Q: A loop proline, flanked by threonine and tyrosine, marks a site on translation initiation factor IF-1 from Helicobacter acinonychis. What can we learn about binding there?

The target is: MARDDVIEVDGKVIEALPNATFKVELDNKHVVLCRISGKMRMHYIRIALGDRVKLELTPYSLDRGRITFRYK

The starting minibinder is: SDEDRERARLHRESFKTVKETLRLFFLIAGYPEMKGRPDFLSLVEQFKAAARAARSRDLKVLRKTLPALRKLHVQMRGMYEAVKAAWAARQ

Structure prediction before any mutation:
């Protein structure tokens, strides 16, 4: 079921952290702590420093997000 | 039913407003002078609470929440325009 209260934004991975966690900087310099989506894990998508990614964000946790796509 | 249609309408309009306001939050948050600023933090907390309330199935809650979200959106828009203008003046 699609979430009506989720937005998608783009950002750049600026730090890789333990447990498949990443800091992602949005174009406006806001930093979001993200984990990769389960779908990306299932497809063995690797995220590296400097990658451009798409995030899902909710109003309920404004400093956390979910990476759903790797560009390029 | 009439109540089901009203609930659906209120949810649709509220979530539209939530998404628009969330985008404003991220635009505002990118300005260094806004970091830790009490009036911005207060608006953000009010927005988070209203966004949670928009998920309610209670029509009395939804009827109050949509106007509150629209008011918060206007407040966030004004804050964004002010900080954008102040930043531009320093460039």
């Amino acid at each position: 079921m699609a979430r009506d209260d989720v937005i998608e934004v783009d950002g750049k991975v600026i730090e890789a952290l333990p447990n498949a966690t990443f800091k992602v900087e949005l174009d406006n310099k806001h930093v979001v702590l993200c984990r990769i989506s389960g779908k990306m894990r299932m497809h063995y998508i690797r995220i590296a420093l400097g990658d451009r990614v798409k995030l899902e964000l909710t109003p309920y946790s404004l400093d956390r997000g979910r990476i759903t796509f790797r560009y390029k | 039913s009439d109540e089901d249609r009203e609930r659906a309408r209120l949810h649709r309009e509220s979530f539209k407003t939530v998404k628009e306001t969330l985008r404003l939050f991220f635009l505002i948050a990118g300005y260094p002078e806004m970091k830790g600023r009490p009036d911005f933090l207060s608006l953000v907390e009010q927005f988070k609470a209203a966004a949670r309330a928009a998920r309610s199935r209670d029509l009395k809650v939804l009827r109050k929440t949509l106007p509150a979200l629209r008011k918060l959106h206007v407040q966030m828009r004004g804050m964004y325009e002010a900080v954008k203008a102040a930043w531009a003046a320093r460039q």

A: Every structure and change in binding here is a computed prediction, not an observation. The start, our first baseline, has no reliable pose on the target, so its residues have no assignable contacts.

Q: Does binding survive the binder edits L22->D in helix 1 and K48->L in helix 2?

A: There is little predicted binding to preserve. This candidate fares as poorly as the baseline.

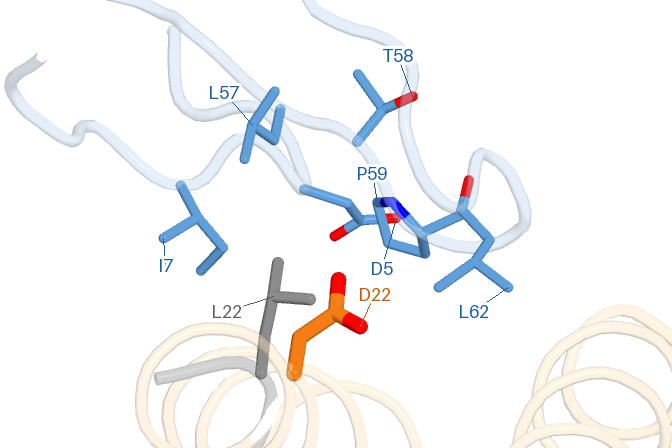
Binder edit L22->D, old side chain gray and new orange, with target D5, I7, L57, T58, P59 and L62 in blue. These views use one predicted model apiece and draw its polar contacts as dashes; a bond that most other predictions lack is treated as absent in the text.

Q: Is V18->M, in helix 1, an upgrade?

A: No, a predicted sidegrade. The longer side chain leaves the pose unresolved.

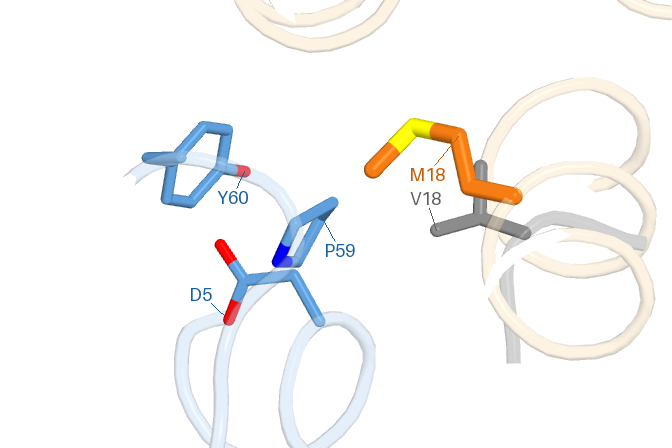
V18->M with target D5, P59 and Y60.

Q: Would F15->N, in helix 1, hold the target more firmly?

A: No, the modelled hold is equally poor with a small amide replacing the ring.

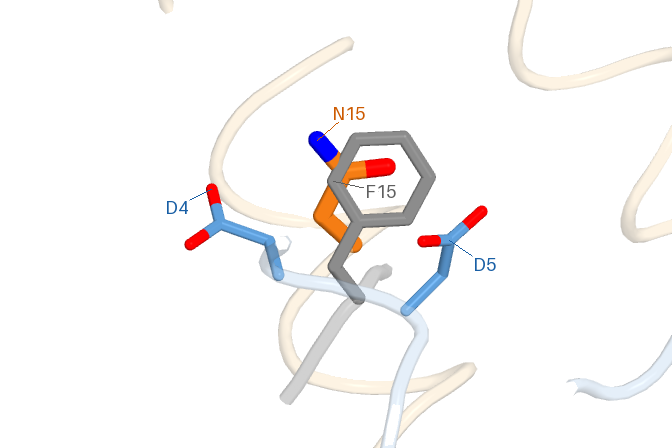
F15->N with target D4 and D5.

Q: Is the G30->D candidate, adding an acid to helix 1, stronger or weaker?

A: Neither. It is predicted on par with the baseline, with no dependable contacts to interpret.

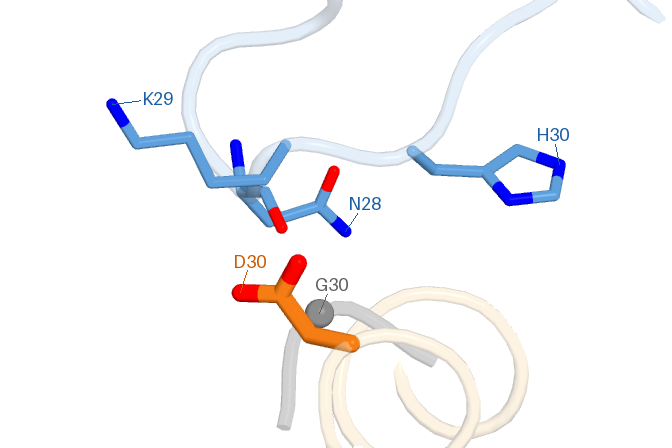
G30->D with target N28, K29 and H30.

Q: How does binding weather V18->M with L22->M?

A: It is expected to stay just as poor, and the placement remains uncertain.

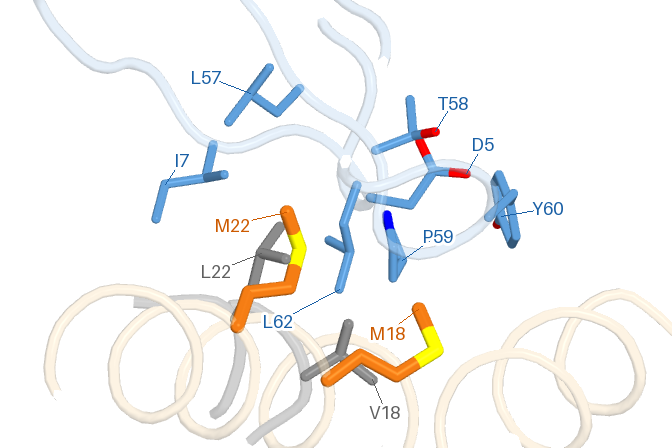
V18->M and L22->M with target D5, I7, P59 and L62.

Q: Is K19->W, in helix 1, with L22->T an upgrade?

A: No, another computed sidegrade. The start remains the baseline.

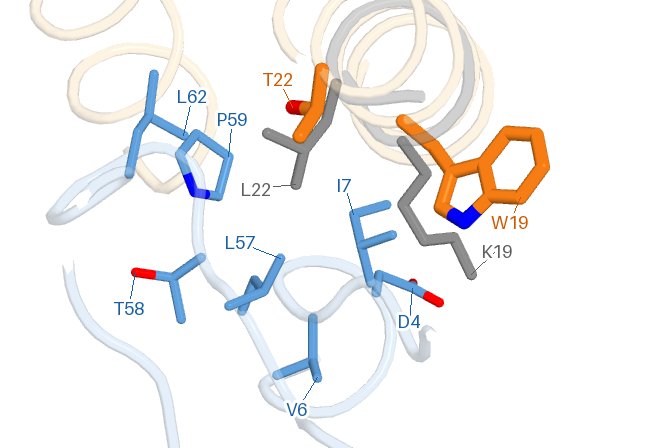
K19->W and L22->T with target D4, V6, I7 and P59.

Q: Would F25->A, in helix 1, give a firmer hold?

A: Yes, a firmer one is predicted, and this becomes the baseline. The binder now takes a definite pose, although A25 only grazes target L62. Since alanine contributes so little contact, the likely benefit is removing a ring that obstructs docking.

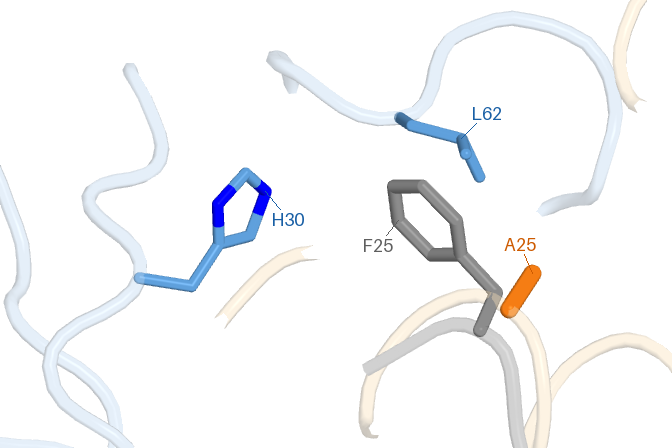
F25->A with target H30 and L62.

Q: Is L22->H with F26->M, both in helix 1, stronger or weaker?

A: In the baseline, binder L22 rests against target I7, T58 and P59. Binder F26 meets target L26, H30, L57 and L62, with a backbone hydrogen bond to N28. The candidate is predicted to be far weaker, and loses its defined pose. Polar histidine may suit that largely nonpolar patch badly, but either edit could be responsible.

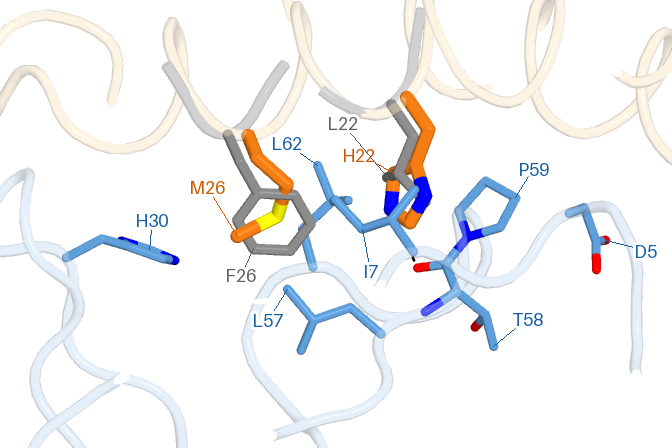
L22->H and F26->M with target I7, H30, L57 and P59.

Q: Does binding survive L22->V with F26->L, at those same contacts?

A: No, predicted binding weakens greatly and the pose is again uncertain. Both replacements are hydrophobic, so shape and reach probably matter too, though their effects cannot be separated. The baseline keeps only F25->A.

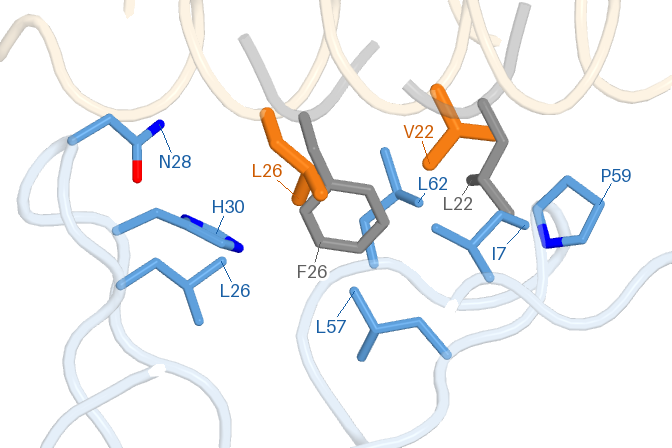
L22->V and F26->L with target I7, L26, L57 and P59.

Q: Binder V44, in helix 2, touches target L62. Is V44->Y an upgrade?

A: Yes, a large predicted upgrade, and it is carried forward. Y44 keeps that contact and hydrogen bonds to the target backbone at P59, S61 and L62. Binder F40 also gains contact with L62, while binder K19 shifts from target D4 to D5 and V6. The longer side chain plausibly seats the binder better against the loop.

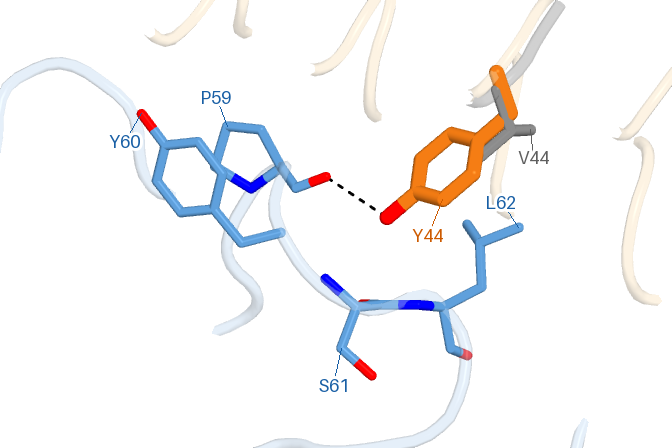
V44->Y with target P59, Y60, S61 and L62.

Q: Binder K48 lies against target Y60. Would K48->A hold more firmly?

A: No, less firmly in the prediction, so K48 stays. Alanine only brushes target P59 and Y60, and binder Y44 loses its hydrogen bonds to S61 and L62, though binder K19 regains target D4. Lysine's long hydrocarbon stem probably supports the tyrosine, helping align the loop.

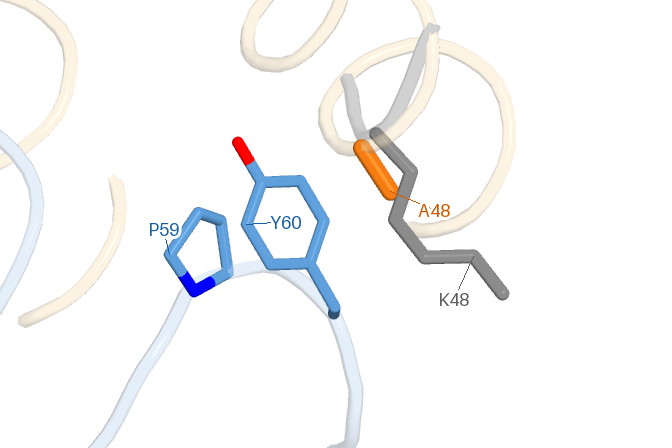
K48->A with target P59 and Y60.

Q: Binder F26 now touches target H30, L57 and L62, while Y44 bonds to the loop backbone. Is F26->V with Y44->L stronger or weaker?

A: Slightly stronger by prediction, and both edits enter the baseline. V26 keeps target L57 and the backbone hydrogen bond to N28. L44 keeps target L62 but makes none of tyrosine's hydrogen bonds. Binder A25 now settles against L62 as F40 leaves it. Neither edit earns the credit alone, but those hydrogen bonds appear dispensable in this pairing, perhaps because a snugger fit compensates.

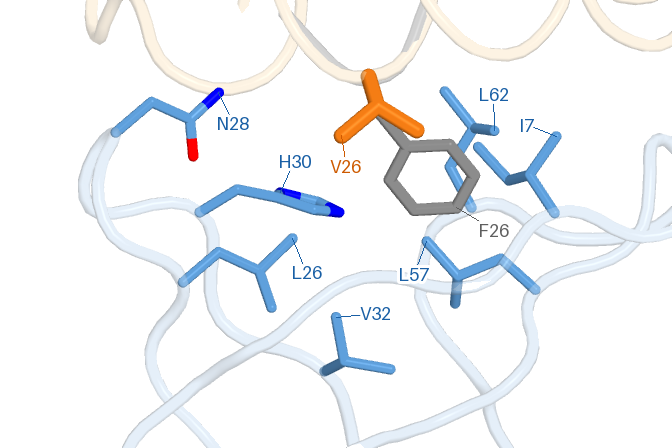
F26->V with target L26, N28, H30, L57 and L62.

Q: Binder F15 lies on target D4 and D5. Does binding survive F15->N on this baseline?

A: Yes, about intact in the prediction, but the edit is not kept. N15 retains only D4, while binder V18 gains target P59 and binder R55 bonds to the backbone of target A2. These gains may offset the loss.

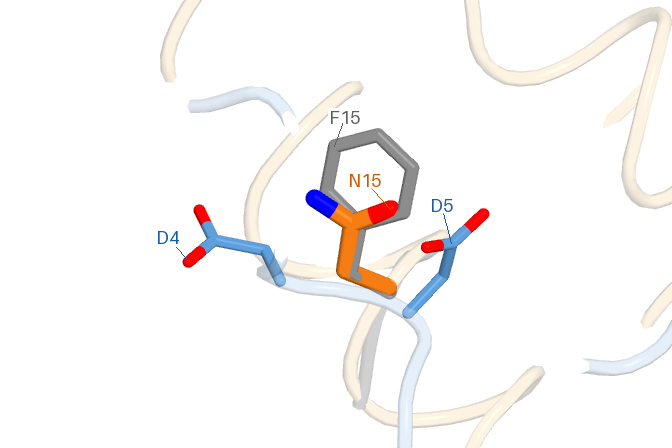
F15->N with target D4 and D5.

Q: Binder A29, in helix 1, contacts target H30. Is A29->L an upgrade?

A: No, more of a computed sidegrade, so A29 stays. Leucine keeps H30 and reaches target L62, as does binder L22, but binder A25 and L44 lose it. Binder F15 gains target M1, and binder R23 bonds to the backbone of target E8. The extra bulk seems mainly to redistribute contacts.

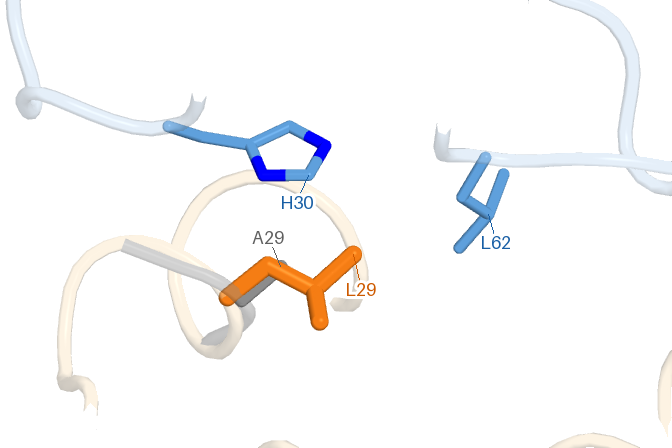
A29->L with target H30 and L62.

Q: Which design is best overall?

A: The one carrying F25->A, F26->V and V44->L relative to the start. It is predicted to bind far better, with a confidently modelled interface.

Its sequence is: SDEDRERARLHRESFKTVKETLRLAVLIAGYPEMKGRPDFLSLLEQFKAAARAARSRDLKVLRKTLPALRKLHVQMRGMYEAVKAAWAARQ

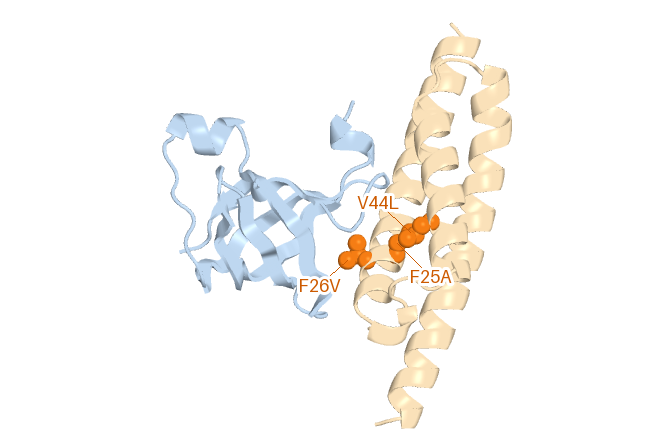
The whole complex, target pale blue and binder pale orange, with side chains that differ from the start as orange spheres.

Q: What does this target want from a binder?

A: The predictions favor two helices presenting a closely fitted, mostly nonpolar face. On helix 1, that means leucine at 22 against target I7, T58 and P59, a small residue at 25 beside target L62, and valine or phenylalanine at 26 against target L57. Positions 15 and 29 tolerate the alternatives tried.

On helix 2, they favor a side chain longer than valine at 44, either tyrosine or, alongside V26, leucine, and lysine at 48 against target Y60. Binder F47 and A51 cover target P59, and binder R55 forms a salt bridge with target D5, although no candidate tests these positions.

They disfavor a bulky ring at 25, trimming 48 to alanine, and replacing the binder's L22 and F26 with histidine and methionine or with valine and leucine.